The starting design is a 71-residue minibinder with three helices, and its target is the predicted antirepressor protein Cro, or possibly one domain of it.

Target sequence: MNPTIKTAINIVGSQKKLGEACDVSQQAVYKWLHNKAKVSPEHVNSIVNATKGKIQAHQIRPDLPKLFPSPKTVPSA

Starting binder sequence: SSEYFGLSREEERTLERFLRRLIRRHRRENGRPVDEEEMYRRFRRVFHVEPSREGAEVIRRIVRRLEREMQ

Here is the predicted structure of the unmutated complex.
């Protein structure tokens, strides 16, 4: 089970509700939850938005650190 | 070898899959190839991050290659 997706589901309320927020089927969310499919990049932001930023992009796809970098210290000006 | 600057193999595969989908959708909707700059703008919209200079060059090379493969 994917703990990040499980947390996202708990925040949003259900697998169905997360699917609606991401414009995907509940089956797609089930596959994310059970590690049957990785979240496609175009859906990473919809999960971030659906959870109001409580789940961040780098947590959803930690295998893609150059594409979804972890926030660090704010780059100095 | 897979020497895209700084990208892992999973990142490279993911980026190529993403770009291929966008190129196909663009051709279907507009009847013409996507240019590299539009692909770059769409990349930024999806990832909400500015790619590094090296990352932007990688994107341009991938898009150019995929467009040649799809003609």
């Amino acid at each position: 089970m994917n703990p990040t997706i499980k947390t996202a589901i708990n925040i949003v309320g259900s697998q169905k509700k997360l699917g609606e927020a991401c414009d995907v089927s509940q089956q797609a969310v089930y596959k994310w939850l059970h590690n049957k499919a990785k979240v496609s990049p175009e859906h990473v932001n919809s999960i971030v938005n659906a959870t109001k930023g409580k789940i961040q992009a780098h947590q959803i796809r930690p295998d893609l650190p150059k594409l979804f970098p972890s926030p660090k210290t704010v780059p100095s000006a | 070898s897979s020497e895209y600057f700084g990208l892992s193999r999973e990142e490279e595969r993911t980026l190529e899959r993403f770009l291929r989908r966008l190129i196909r959708r663009h051709r279907r909707e507009n009847g013409r190839p996507v240019d590299e700059e539009e692909m770059y703008r769409r990349f930024r919209r999806v990832f909400h991050v500015e790619p590094s200079r090296e990352g932007a060059e990688v994107i341009r090379r991938i898009v150019r290659r995929l467009e040649r493969e799809m003609q």

All structures and outcomes here are computed predictions, and none has been tested experimentally.

The binder sits against a helical stretch of the target (Pro41, Glu42, Asn45) and a loop running from Arg61 to Pro69. From the binder's first helix, Glu11 lies along that loop and hydrogen bonds to the backbone of target Lys66, while Thr14 rests on target Pro41 and Leu64. Binder Glu10 and Arg21 form salt bridges with target Arg61 and Glu42, respectively. The second helix brings Phe43, Val46 and Phe47 onto a hydrophobic patch made of target Pro41, Leu67 and Phe68.

This design is the first template. Each variant mutates the binder in the current template and replaces it only if it ranks better.

## Phe5Glu and Ile62Val

The variant carrying Phe5Glu and Ile62Val ranks worse than the template. Neither position, one in the binder's opening loop and the other in its third helix, keeps steady contact with the target before or after, so the contacts do not explain the result.

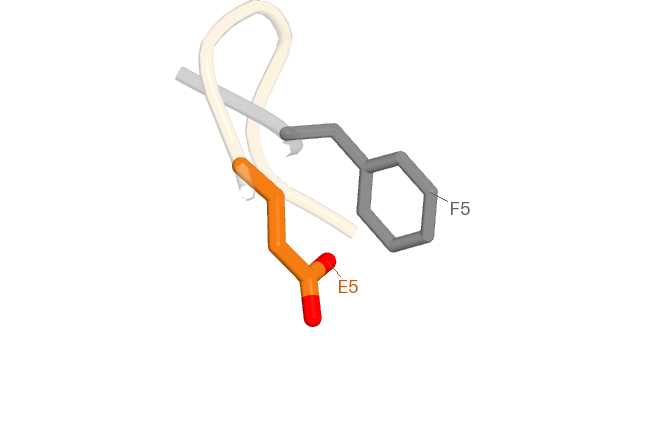
Phe5Glu, with the old side chain gray and the new one orange; target residues, blue in close-ups, are too distant to be drawn here. In every panel, a dashed line is a polar contact in that particular model; some don't hold up in repeat predictions, and the text doesn't count them.

## Glu11Arg and Phe18Tyr

With Glu11Arg and Phe18Tyr, both in the first helix, predicted binding is greatly reduced. Binder Glu11 normally lies against target Leu64 through Lys66 and Leu67, whereas Phe18 only grazes target Glu42. The variant cannot be placed reliably. Arginine reverses the charge next to target Lys66, a plausible cause, although the tyrosine may contribute.

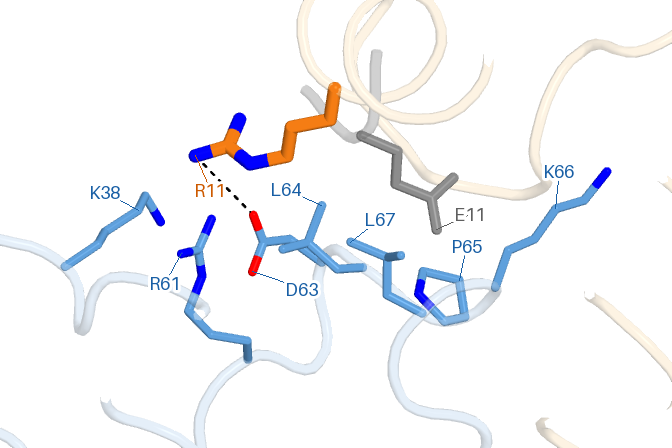
Glu11Arg among target Lys38, Arg61 and Asp63 through Leu67.

## Phe43Trp and Val46Arg

Phe43Trp with Val46Arg comes out far behind in the prediction. In the template, these second-helix residues cover target Leu67 and Pro41, respectively. No dependable binding mode emerges for the variant, perhaps because the hydrophobic patch is a poor match for a bulkier ring combined with a long, charged side chain.

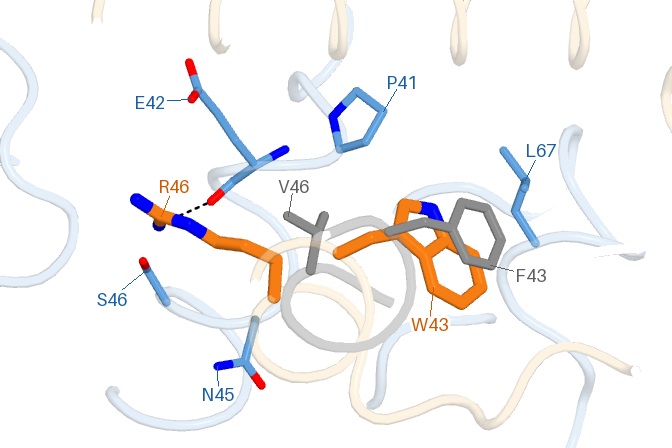
Val46Arg and Phe43Trp with target Pro41, Glu42, Asn45, Ser46 and Leu67.

## Gly6Pro and Gly55Met

Gly6Pro and Gly55Met together improve predicted binding. Binder Gly6 only brushes target Lys66, but Pro6 makes a backbone hydrogen bond to it. In the third helix, Met55 reaches the same lysine, where glycine has no lasting contact. Binder Phe5 also settles against target Lys66 and Glu10 against target Leu64, while Glu11 loses touch with target Leu67.

Proline may stiffen the opening loop, and methionine offers a nonpolar surface for the lysine's carbon chain, but their contributions cannot be separated. Both mutations are carried forward in the new template.

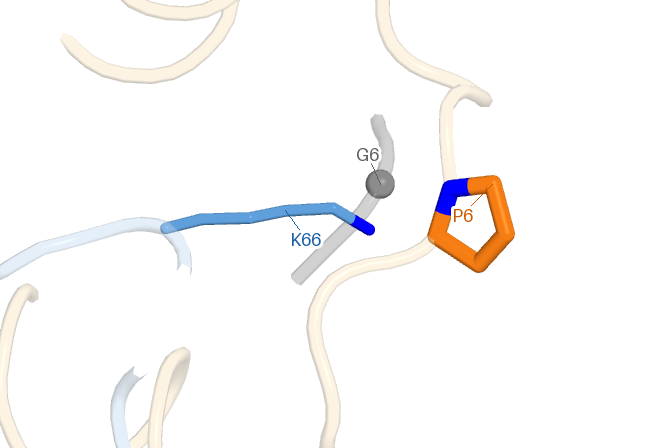
Gly6Pro beside target Lys66.

## Phe5Trp and Val46Asp

After Phe5Trp and Val46Asp, computed binding goes down. Binder Trp5 leans on target Lys66 as the phenylalanine does. Asp46, however, gives up valine's contact with target Pro41 and its backbone hydrogen bond to target Asn45, and merely skims target Phe68. A carboxylate probably suits this nonpolar spot poorly.

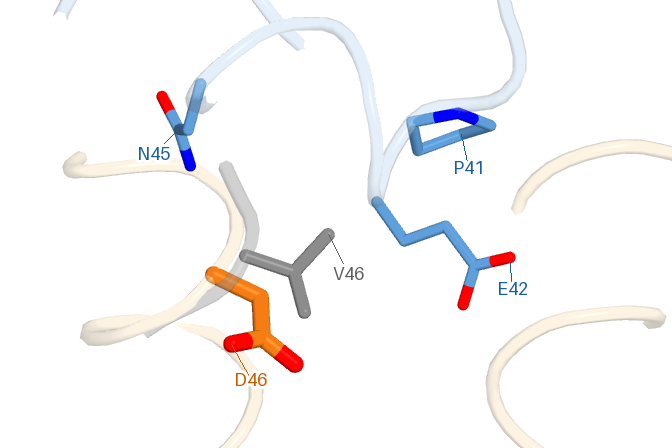
Val46Asp with target Pro41, Glu42 and Asn45.

## Glu11Ile and Thr14Asp

Combining Glu11Ile with Thr14Asp makes predicted affinity fall sharply. In the template, binder Glu11 bonds to the backbone of target Lys66, and Thr14 nestles among target Pro41, Leu64 and Leu67. The variant's position is uncertain, but both changes look costly: isoleucine has no side-chain group for hydrogen bonding, and aspartate brings charge into a hydrophobic setting.

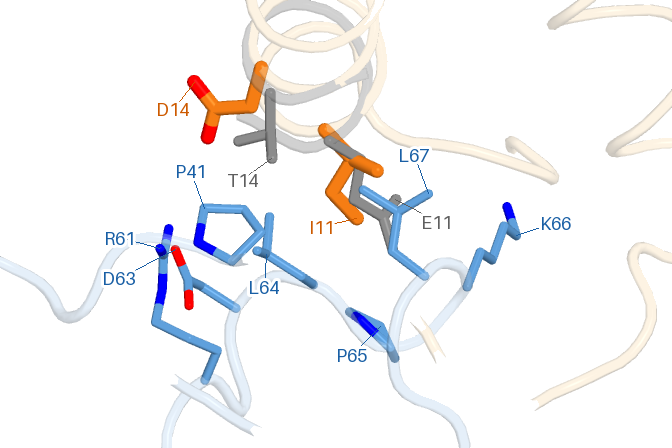
Glu11Ile and Thr14Asp laid onto the template's pose, with target Pro41, Arg61 and Asp63 through Leu67.

## Glu11Lys and Arg21Gln

The pair Glu11Lys and Arg21Gln ranks far worse, and the prediction finds no convincing placement for it. Lysine puts a positive charge where binder Glu11 meets target Lys66, and glutamine cannot reproduce the salt bridge from binder Arg21 to target Glu42. The first helix may therefore lose two polar anchors at once.

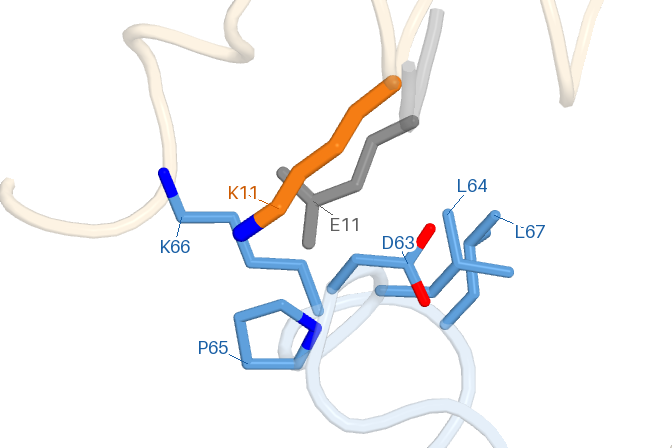
Glu11Lys laid onto the template's pose, beside target Asp63 through Leu67.

## Glu11Ala and Arg21Ile

With Glu11Ala and Arg21Ile, computed binding goes down steeply, again without a reliable pose. These nonpolar side chains can supply neither the hydrogen bond to target Lys66 nor the salt bridge to target Glu42. Since alanine is small and neutral, crowding or charge reversal at binder position 11 is unlikely to be the whole story, and losing the original interactions may be enough.

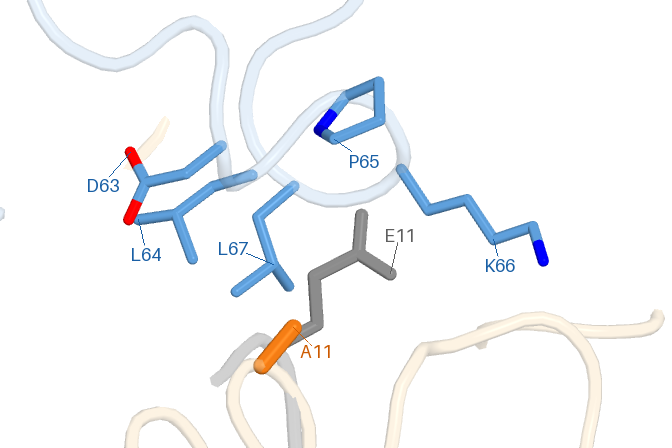
Glu11Ala superimposed on the template's pose, with target Asp63 through Leu67.

## Phe5Trp and Phe43Lys

Phe5Trp plus Phe43Lys comes out behind in the prediction. Binder Trp5 now hardly reaches target Lys66, and Lys43 loses the contact that phenylalanine makes with target Leu67. Elsewhere, binder Glu11 regains target Leu67, and the backbones of binder Arg45 and His48 hydrogen bond to target Asn45 and Leu67, respectively. These additions apparently do not make up for the lost aromatic packing.

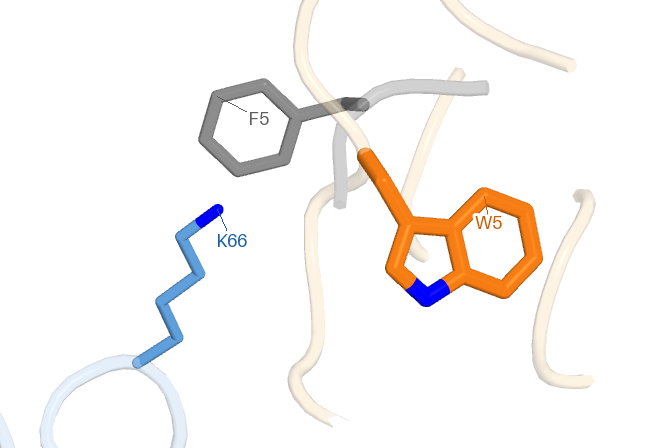
Phe5Trp next to target Lys66.

## Glu11Tyr and Phe47Leu

When Glu11Tyr accompanies Phe47Leu, predicted binding is much reduced. Tyrosine replaces the carboxylate lying along the target loop with a large ring, while leucine removes the ring that spans target Pro41, Leu67 and Phe68. Either could be responsible, and the modelled complex is too uncertain to show new contacts.

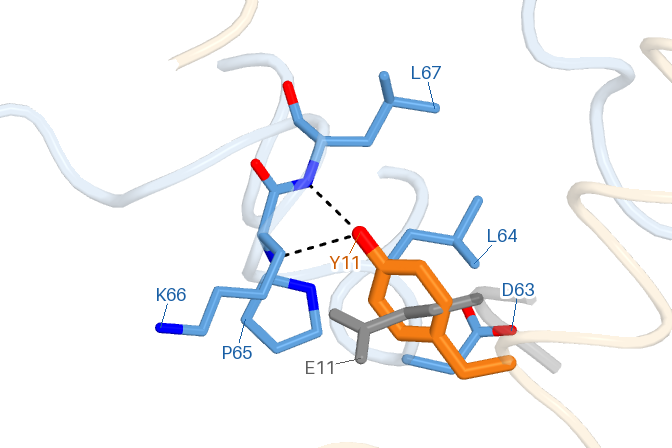
Glu11Tyr with target Asp63 through Leu67.

## Arg21Asn and Phe47Trp

Arg21Asn and Phe47Trp leave the variant far behind in the prediction. Binder Trp47 keeps the same target partners as phenylalanine: Pro41, Leu67 and Phe68. The short, neutral Asn21 loses the salt bridge to target Glu42 and finds no steady substitute. That is the clearest change, although the larger ring may carry a cost of its own.

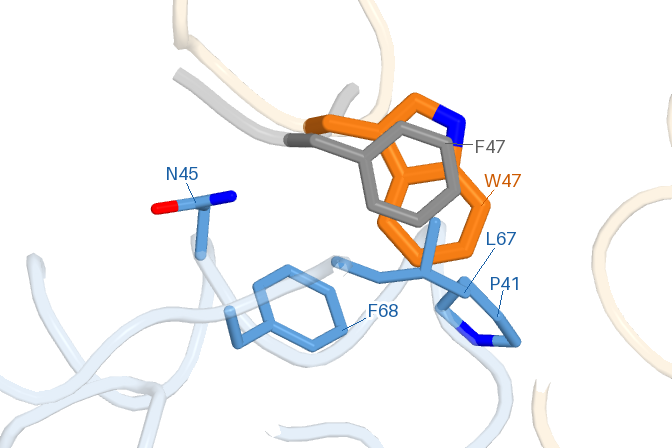
Phe47Trp among target Pro41, Asn45, Leu67 and Phe68.

## Glu11Leu and Phe47Tyr

For Glu11Leu with Phe47Tyr, predicted affinity falls a long way, and the binder has no well-defined seat. Leucine is close to glutamate in size but cannot make its hydrogen bond to target Lys66. Tyrosine adds a hydroxyl to the ring facing target Pro41, Leu67 and Phe68. Polarity may thus be mismatched at both sites.

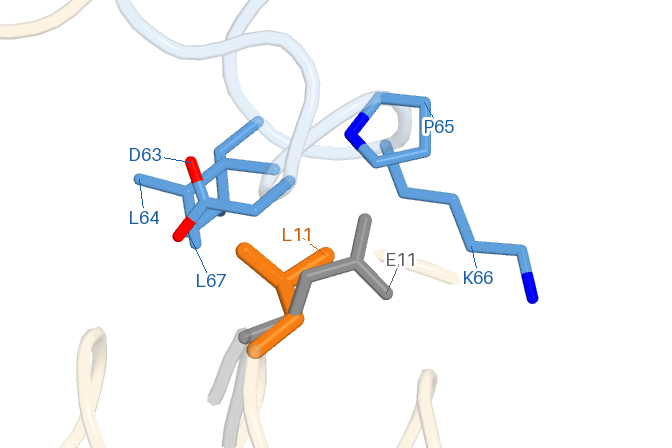
Glu11Leu laid onto the template's pose, near target Asp63 through Leu67.

## Leu7Gln and Val46Lys

The Leu7Gln and Val46Lys variant ranks far worse. In the template, binder Leu7 lies against target Lys66 and Val46 against target Pro41. Both become polar, which plausibly weakens two separate nonpolar contacts, though there is no trustworthy pose to confirm it.

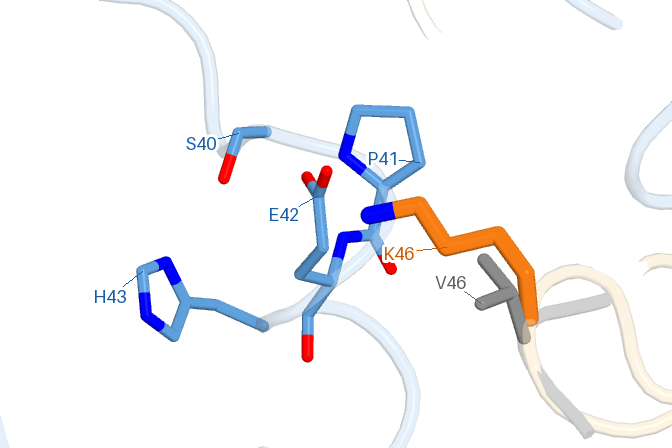
Val46Lys superimposed on the template's pose, with target Ser40, Pro41, Glu42 and His43.

## Phe5Tyr and Leu7Arg

Phe5Tyr and Leu7Arg send computed binding sharply down. Both original residues sit in the binder's opening loop and touch target Lys66. The variant's placement is unresolved, but arginine would bring a like charge close to that lysine, which seems more disruptive than tyrosine's added hydroxyl.

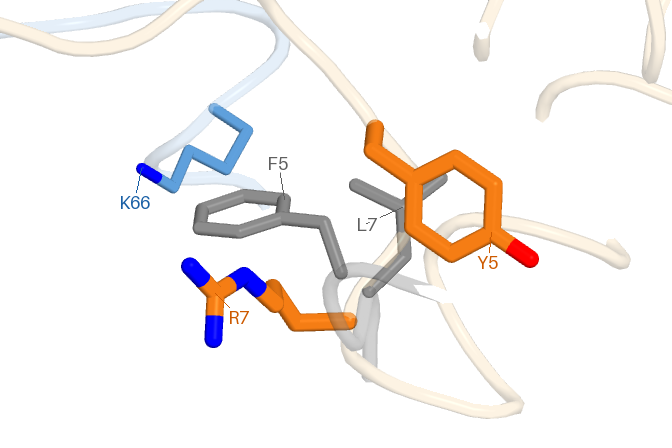
Leu7Arg and Phe5Tyr beside target Lys66.

## Phe43Tyr and Val46Ala

With Phe43Tyr and Val46Ala, predicted binding is reduced. The template's packing against target Leu67 and Pro41 gives way to glancing contacts: binder Tyr43 with target Lys66 and Leu67, and Ala46 with target Pro41, Asn45 and Phe68. Although binder Glu11 picks up target Leu67, the more polar ring and smaller side chain seem to loosen the second helix's fit.

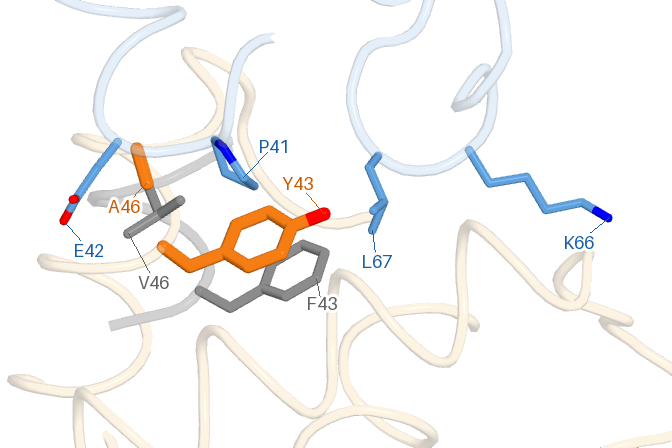
Val46Ala and Phe43Tyr with target Pro41, Glu42, Lys66 and Leu67.

## Phe5Trp and Leu7Gln

Phe5Trp paired with Leu7Gln ranks far worse. Binder Trp5 extends its reach from target Lys66 to include Leu67, and Glu11 gains a hydrogen bond to that leucine's backbone. Yet binder Gln7 lets go of target Lys66, and Pro6 loses its hydrogen bond there. The other Phe5Trp variants lose less, which points tentatively to the removal of Leu7.

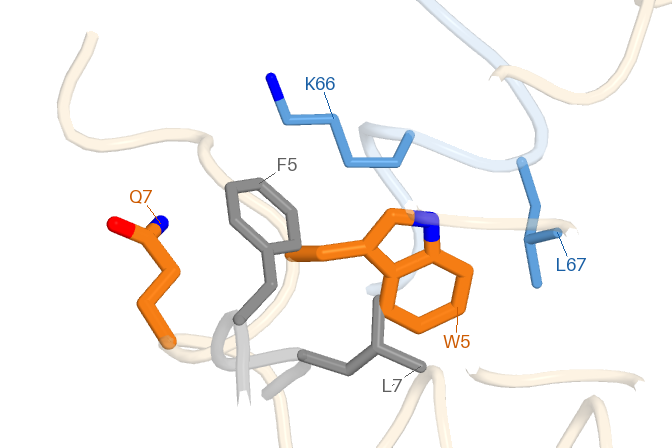
Phe5Trp and Leu7Gln with target Lys66 and Leu67, the old binder laid onto the new pose.

## Phe47Trp and Val49Ile

Phe47Trp and Val49Ile come out behind in the prediction. Binder Trp47 still covers target Pro41, Leu67 and Phe68. Ile49 keeps valine's contact with target Pro69 and adds target Leu67, which binder Glu11 also gains. These contacts do not explain the decline, but both Phe47Trp variants rank worse, suggesting that the larger ring fits less well.

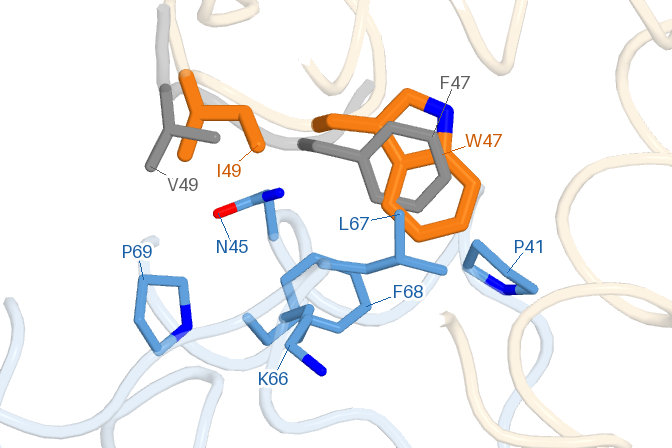
Phe47Trp and Val49Ile with target Pro41, Asn45 and Lys66 through Pro69.

## Phe5Glu and Val49Ile

With Phe5Glu and Val49Ile, predicted affinity rises, and both mutations join the template. Binder Glu5 trades phenylalanine's packing against target Lys66 for a backbone hydrogen bond to it, while Pro6 loses its own. In the loop after the second helix, the slightly larger Ile49 touches target Leu67 as well as Pro69. Binder Glu11 also regains target Leu67.

Fuller coverage of that leucine may help, as may a negative charge near the lysine. Each mutation has already appeared in a losing variant with a different partner, so neither can be credited alone.

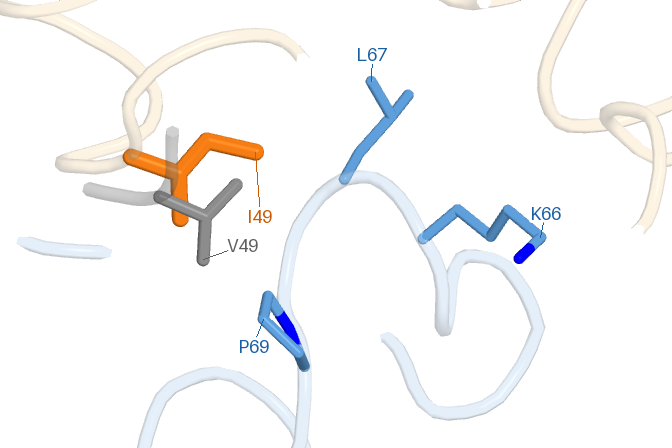
Val49Ile with target Lys66, Leu67 and Pro69.

## The final design

The best design overall carries Phe5Glu, Gly6Pro, Val49Ile and Gly55Met. It ranks far better than the start, and its interface is predicted with confidence.

Final binder sequence: SSEYEPLSREEERTLERFLRRLIRRHRRENGRPVDEEEMYRRFRRVFHIEPSREMAEVIRRIVRRLEREMQ

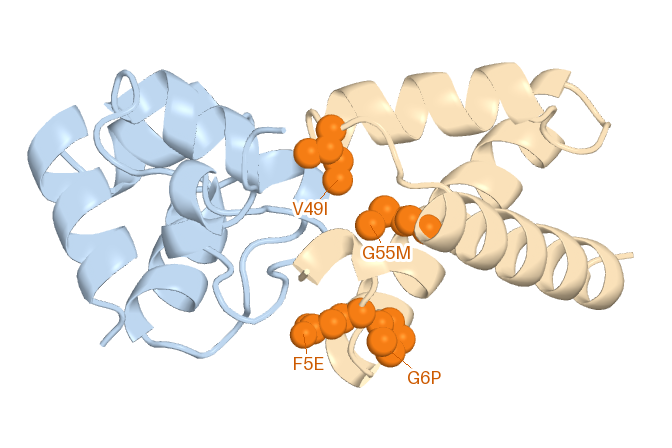
The whole final complex, with the target pale blue, the binder pale orange and the side chains that differ from the start as orange spheres.

## What this target wants

The predictions favor a binder that surrounds target Lys66 and Leu67. In the final design, the lysine meets the backbones of binder Ser2 and Glu5 and the nonpolar side chains of Leu7 and Met55. They also favor glutamate at binder position 11, bonded to the target loop's backbone: every variant replacing it ranks far worse, although each has a second mutation.

Over target Pro41, Leu67, Phe68 and Pro69, the favored binder residues are phenylalanines at 43 and 47, valine at 46 and isoleucine at 49, with a small, neutral Thr14 alongside. Complementary charges flank this core, with binder Arg21 pairing with target Glu42 and binder Glu10, which is never mutated, with target Lys38 and Arg61.

As far as paired mutations can show, the predictions argue against replacing binder Glu11 or Arg21, placing polar or charged side chains at 7, 43 or 46, adding charge at 14, shrinking Val46, and exchanging Phe43 or Phe47 even for another aromatic.